The target is a bacterial cupin domain-containing protein.

Target sequence: MALFTAPRIEHGPSVTLEDAVMQLLPETGSVEVQRDTPRREHPTHTHPTDEILFIVKGSITFFAEGIEETCHSGGRLYLPKSTPHSSIAGDEGCLYIIALR

Starting minibinder sequence: NEPPGSLRINIPQDKDAGTLVVIVKEGGEVLAILTGIYNPKKKQWEFSLEIGEVSEKFRRDLEEFFKRNRTAPSLAAARAALRAFLKVVAENQ

Predicted starting complex, target first:
């Protein structure tokens, strides 16, 4: 059973940046925090590794096979490697964490 | 080439190397670097803090953090200092 069988979003409670980073850090190598400005678009692309994206503040809408969904603070995207996806940040931008798995 | 407000966090995964680094960048410019190095002779973590061009409030908050977090007696305490550093960064974003 793999966490990364298909792209999926889980929703949950808001977590501060520092708590979210510390929660994601002990399991893997690098953790990166990103801030997208309002309405910033990331065109369709893939990654060679599985990723968890965790939303700390604001919102972002993901487009992937079977998903067109807005993820708000506390939301978590499980993104399988080699999955084509694009995104657009919400009207207030989006602060999120990228954790490679 | 990074958007404003981007953070990059490098966390050394090797306790034998004895390093913890957090690099904060905004738009490709370094705002702050927290470096923790384990001193095996003193058996403690020792921090240094580099501060780039930041607002006066952010600088004051970083300096106040550093006054309280010069060393840590254990990895757990060093990670708590890292969390406290991230909180200062978050509050100034």
């Amino acid at each position: 059973m793999a966490l990364f069988t298909a792209p999926r979003i889980e929703h949950g409670p808001s977590v501060t940046l520092e708590d979210a980073v510390m929660q994601l850090l002990p399991e893997t190598g690098s953790v990166e925090v990103q801030r997208d400005t309002p309405r910033r678009e990331h065109p369709t692309h893939t990654h060679p590794t599985d990723e968890i994206l965790f939303i700390v503040k604001g919102s972002i809408t993901f487009f992937a096979e079977g998903i067109e969904e807005t993820c708000h603070s506390g939301g978590r995207l499980y993104l399988p490697k080699s999955t084509p996806h694009s995104s657009i940040a919400g009207d207030e931008g989006c602060l999120y964490i990228i954790a490679l798995r | 080439n990074e958007p404003p407000g981007s953070l990059r966090i490098n966390i050394p995964q090797d306790k034998d190397a004895g390093t913890l680094v957090v690099i904060v960048k905004e738009g490709g410019e370094v705002l702050a670097i927290l470096t923790g190095i384990y001193n095996p002779k003193k058996k403690q973590w020792e921090f240094s803090l580099e501060i780039g061009e930041v607002s006066e409030k952010f600088r004051r908050d970083l300096e106040e953090f550093f006054k309280r977090n010069r060393t840590a007696p254990s990895l757990a305490a060093a990670r708590a200092a890292l969390r406290a550093f991230l909180k200062v960064v978050a509050e100034n974003q």

All structures and binding outcomes described here are computational estimates, and none has been measured.

The first design carries Q13L in the binder's first strand, where Q13 has no consistent contact with the target. Predicted affinity is lower, and the starting sequence remains the baseline. The leucine only grazes target L25 and the binder moves, so the added hydrophobic surface seems to find little to bury against.

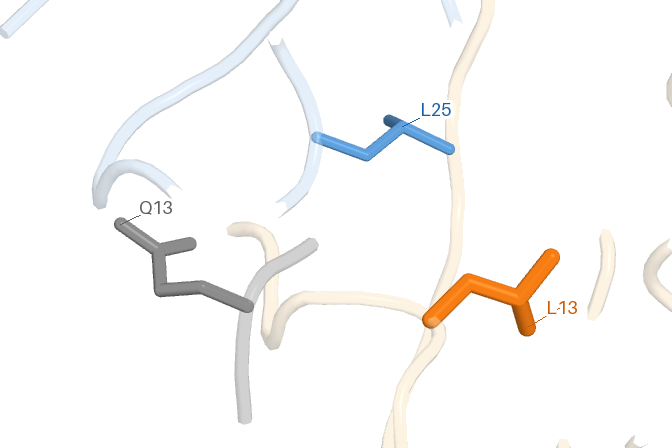
Q13L beside target L25, with the old binder overlaid on the new pose, the old side chain gray, the new one orange and target residues blue. In every panel, a dashed line is a polar contact in that particular model; the text counts only contacts that most of the models share.

R83W alters the binder's second helix, where R83 lies against target E18 and M22 and forms a salt bridge with D19. The mutation is predicted to be severely damaging. Tryptophan still meets E18 and M22, but the salt bridge is gone and the binder is displaced. The rigid ring may be too bulky to sit against this target helix.

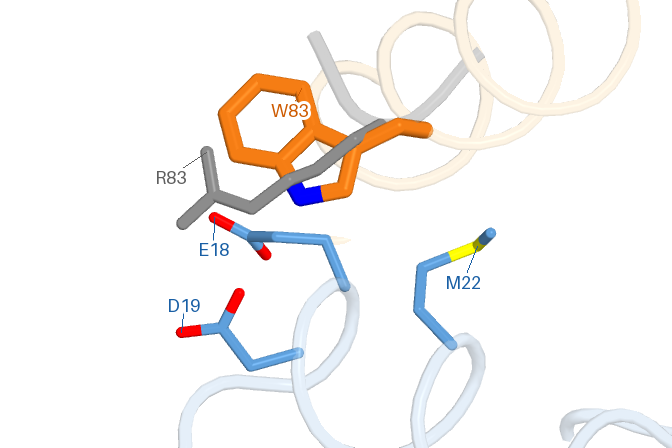
R83W with target E18, D19 and M22.

E2D shortens an acidic side chain in the binder's N-terminal loop that makes no lasting target contact. This design is superior by the score and becomes the baseline. Aspartate does not engage the target consistently either, leaving the gain unexplained.

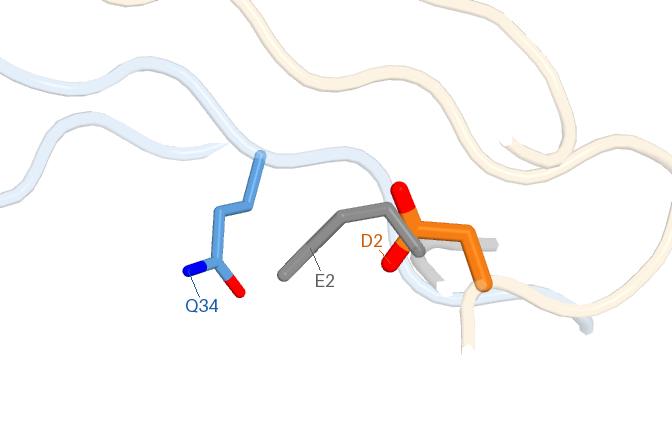
E2D with target Q34.

In the binder's second helix, L75F replaces a leucine that has no regular partner on the target. The change is expected to reduce affinity sharply. Phenylalanine finds no partner either, yet the binder adopts a different pose, for reasons the contacts do not reveal.

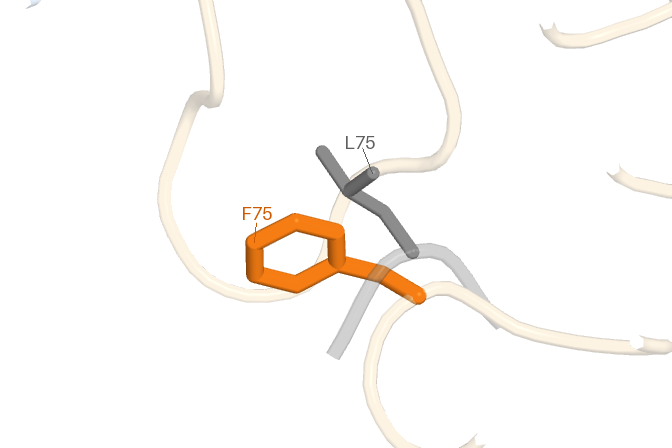
L75F, with no target residue near enough to be drawn.

T35I lies in the binder's third strand, at a threonine with no persistent target contact. It is expected to hurt considerably. Isoleucine adds no contact of its own, but the binder shifts. Binder G5 and L7 lose their backbone hydrogen bonds to target R35, which now rests against binder E26 rather than L7. The mutation may act indirectly, by loosening this end of the pairing between binder and target strands.

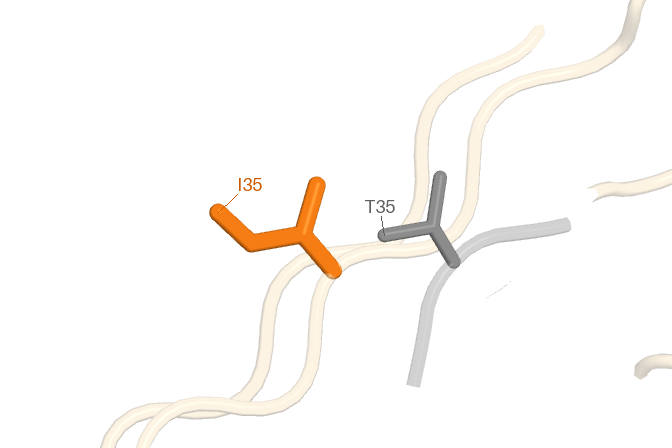
T35I, with no target residue in drawing range.

R83A removes the binder arginine that reaches target E18, D19 and M22. It is predicted to be tolerated, with no clear gain, and is not retained. Alanine keeps only the M22 contact. Elsewhere, binder I11 gains contacts with target V21 and V31, and binder K15 pairs with the backbone of target E27, while binder Q13 loses a hydrogen bond to target P26. The salt bridge thus looks dispensable, which points to bulk as the problem with tryptophan.

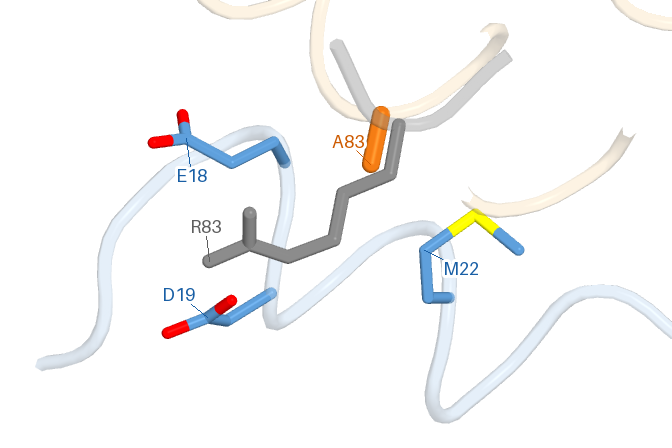
R83A with target E18, D19 and M22.

One helical turn along, K87R exchanges the binder lysine that leans against target E18. Predicted affinity is essentially unchanged, so the baseline stands. Arginine makes the same contact, suggesting that either long, basic side chain suits this acidic neighbor.

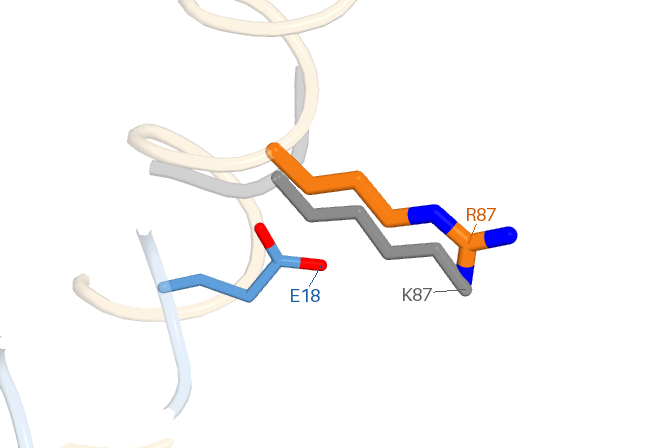
K87R with target E18.

K15Y falls in the loop after the binder's first strand, where K15 rests against target E27. The design is level with the baseline by the score and is not kept. Tyrosine preserves the contact despite some movement of the binder, so a positive charge seems unnecessary here.

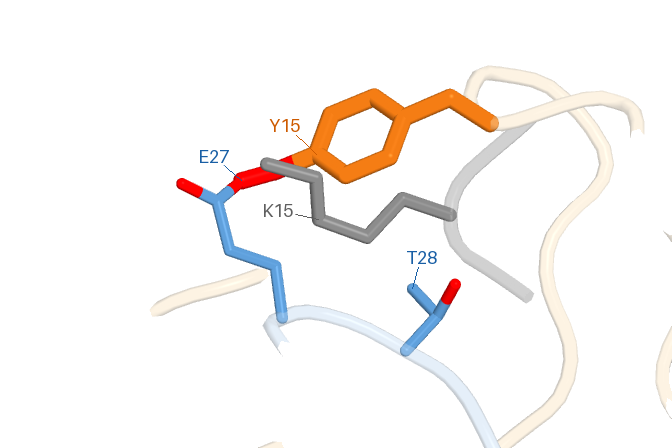
K15Y with target E27 and T28, the old binder overlaid on the new pose.

P12V replaces a proline in the binder's first strand that only brushes target G29 and S30. The mutation is predicted to be highly advantageous, and this design, which also carries E2D, becomes the baseline. Valine settles against S30. Binder N10 gains a hydrogen bond to target E32, and binder I11 now meets target V21 and V31, although binder Q13 lets go of target L25 and P26. Proline lacks a backbone NH and fits poorly in sheets, whereas β-branched valine favors them, so a more regular pairing strand is a likely explanation.

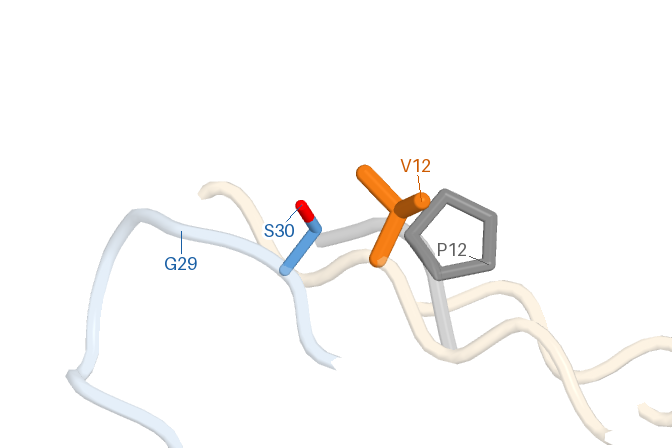
P12V with target G29 and S30.

L82F enlarges a residue of the binder's second helix that sits against target M22. It is expected to reduce affinity. The ring reaches target L25 as well as M22, and binder K15 gains a salt bridge with target E27, while the bond from binder N10 to target E32 disappears. Despite its wider reach, phenylalanine may fit between the helices less well than leucine.

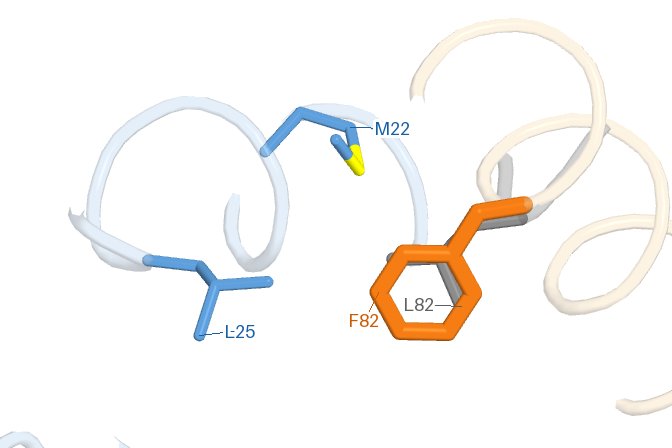
L82F with target M22 and L25.

I9T alters a first-strand binder residue that meets target V33 through both its side chain and backbone hydrogen bonding. Predicted affinity is much lower. Threonine maintains both interactions. Binder Q13 returns to target L25 and P26, and binder K15 loses its hydrogen bond to target T28. The probable cost is a smaller, polar side chain at a hydrophobic site.

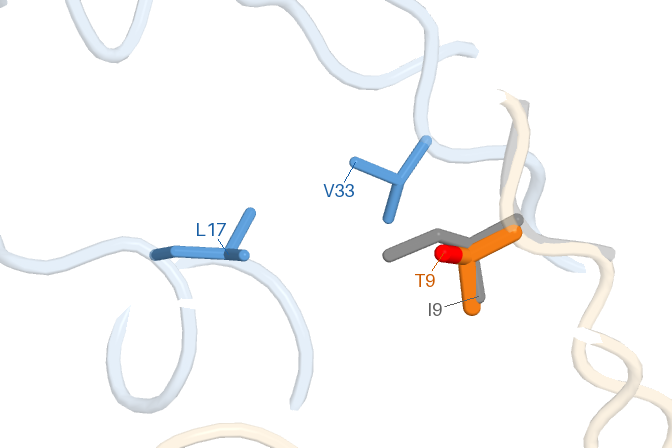
I9T with target L17 and V33.

K15R revisits the binder lysine, which in this baseline lies along target E27 and makes backbone hydrogen bonds to E27 and T28. The mutation is expected neither to help nor to hurt, and is set aside. Arginine keeps these interactions and adds a salt bridge with E27, while binder N10 releases target E32. As with tyrosine, the side chain's identity appears to matter little.

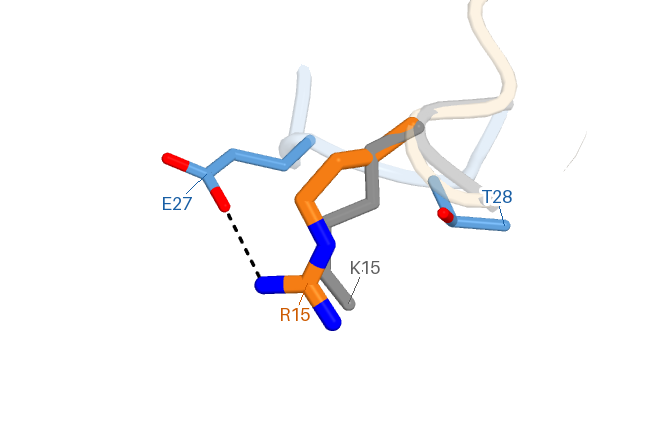
K15R with target E27 and T28.

I11L changes the branching of a first-strand binder residue that nestles among target V21, L25 and V31 and pairs with the V31 backbone. It is predicted to be tolerated but is not adopted. Leucine holds only the V31 interactions. Binder R79 gains a hydrogen bond to the backbone of target P26, and binder N10 loses its bond to target E32. A hydrophobic side chain against V31, with the pairing intact, may be sufficient.

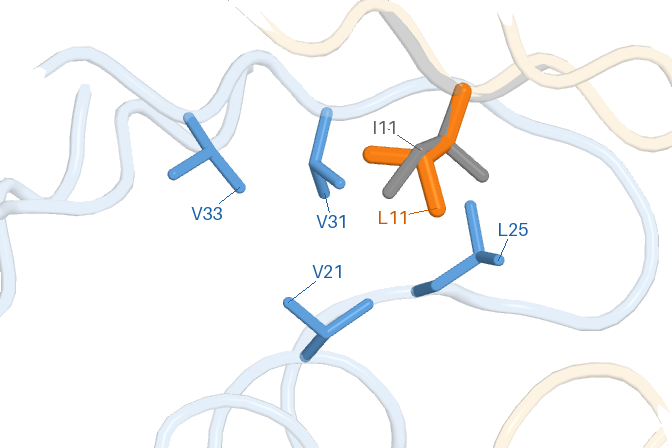
I11L with target V21, L25, V31 and V33.

I9Q returns to the binder isoleucine paired with target V33. The design is inferior by the score. The binder takes up another pose, in which glutamine lies against target P48 and hydrogen-bonds to T49. Both polar replacements therefore suggest that the site beside V33 prefers a nonpolar side chain.

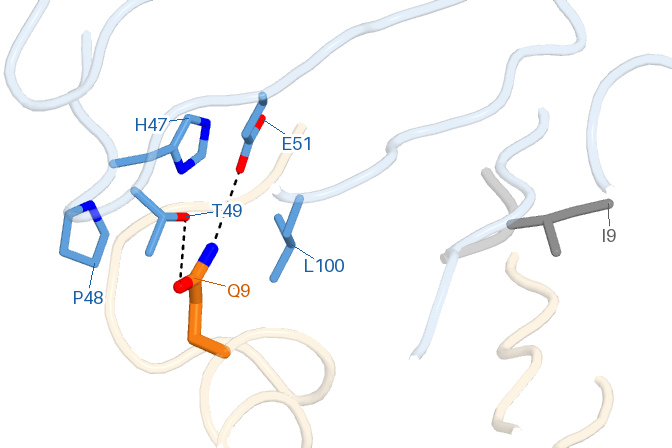
I9Q with target H47, P48, T49, E51 and L100, the old binder overlaid on the new pose.

L75Y replaces a helical binder leucine that, in the current baseline, touches target E27. Predicted affinity stays about the same, and the baseline is unchanged. Tyrosine retains the contact while nearby bonds rearrange: binder Q13 trades a hydrogen bond to target E27 for one to P26, and binder D14 takes over from K15 at target T28. Phenylalanine was tried on an earlier baseline, so the contrast cannot be assigned to the hydroxyl group.

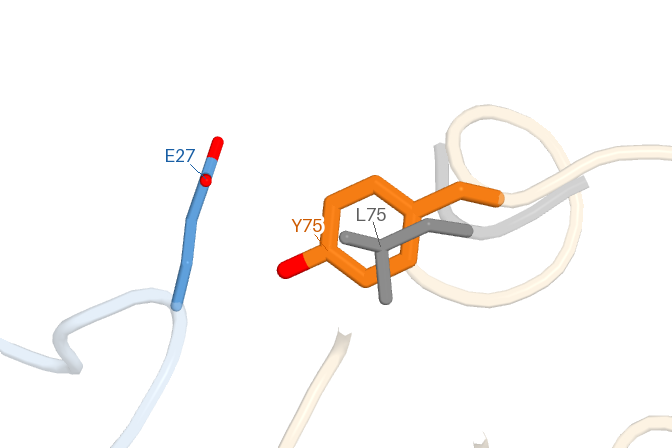
L75Y with target E27.

D14E lengthens a residue at the end of the binder's first strand that only skims target E27 and T28. The change is predicted to be neutral and is not carried forward. Glutamate remains just as peripheral, which may explain the lack of effect. Binder K15 and R79 gain polar contacts with target E27 and P26, respectively, and binder N10 loses its bond to target E32.

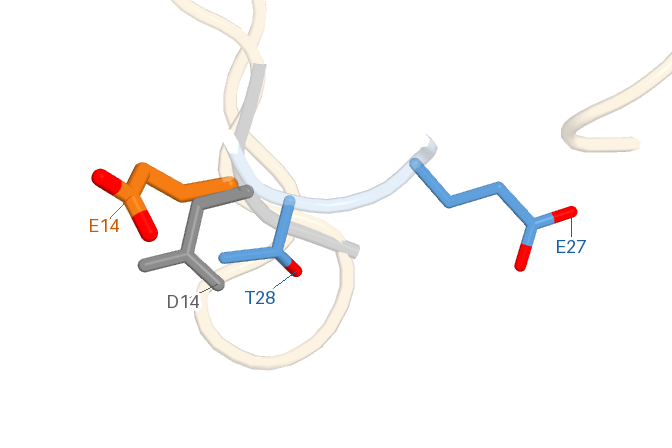
D14E with target E27 and T28.

E26D shortens the residue in the binder's second strand that forms a salt bridge with target R35. No appreciable change in affinity is expected, and the baseline stays. Aspartate preserves the bridge, so either length seems adequate. The bond from binder N10 to target E32 is again absent, suggesting that it contributes little.

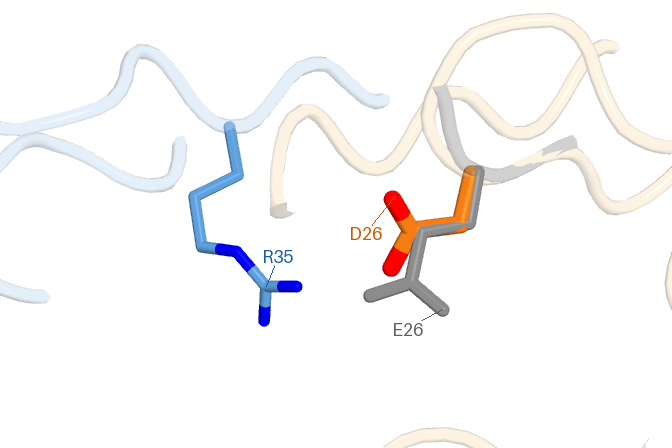
E26D with target R35.

The best design combines E2D and P12V. It is far superior to the start by the score, and its interface is predicted with confidence.

Final sequence: NDPPGSLRINIVQDKDAGTLVVIVKEGGEVLAILTGIYNPKKKQWEFSLEIGEVSEKFRRDLEEFFKRNRTAPSLAAARAALRAFLKVVAENQ

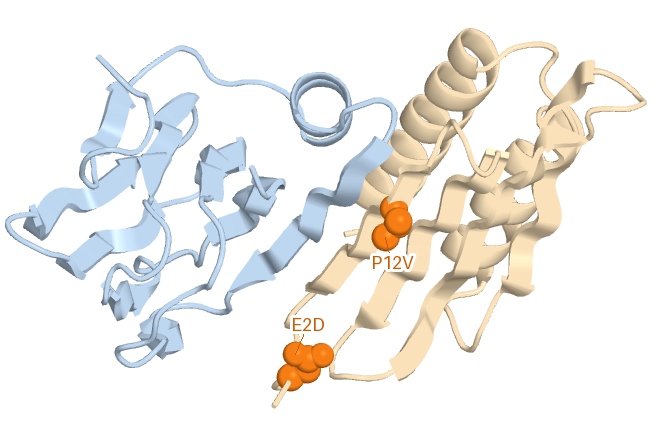
The final complex, with the target pale blue, the binder pale orange and the side chains that differ from the start as orange spheres.

The predictions favor a binder that pairs a strand with the target segment from E27 to R35, through the backbone of binder positions 7, 9, 11, 13 and 15. This strand does best with isoleucine at 9 against target V33, isoleucine or leucine at 11 against target V31, and valine rather than proline at 12. The binder's second helix covers the target helix from L17 to M22 using R79, L82, R83, L86, K87 and A90, with leucine preferred to phenylalanine at 82. Binder position 15 accepts lysine, arginine or tyrosine, 83 arginine or alanine, 87 either lysine or arginine, and 26 either acid opposite target R35. Aspartate is favored at binder position 2, without an evident reason. The binder substitutions to avoid are polar residues at 9, leucine at 13, tryptophan at 83, isoleucine at 35 and, at least while proline occupies position 12, phenylalanine at 75.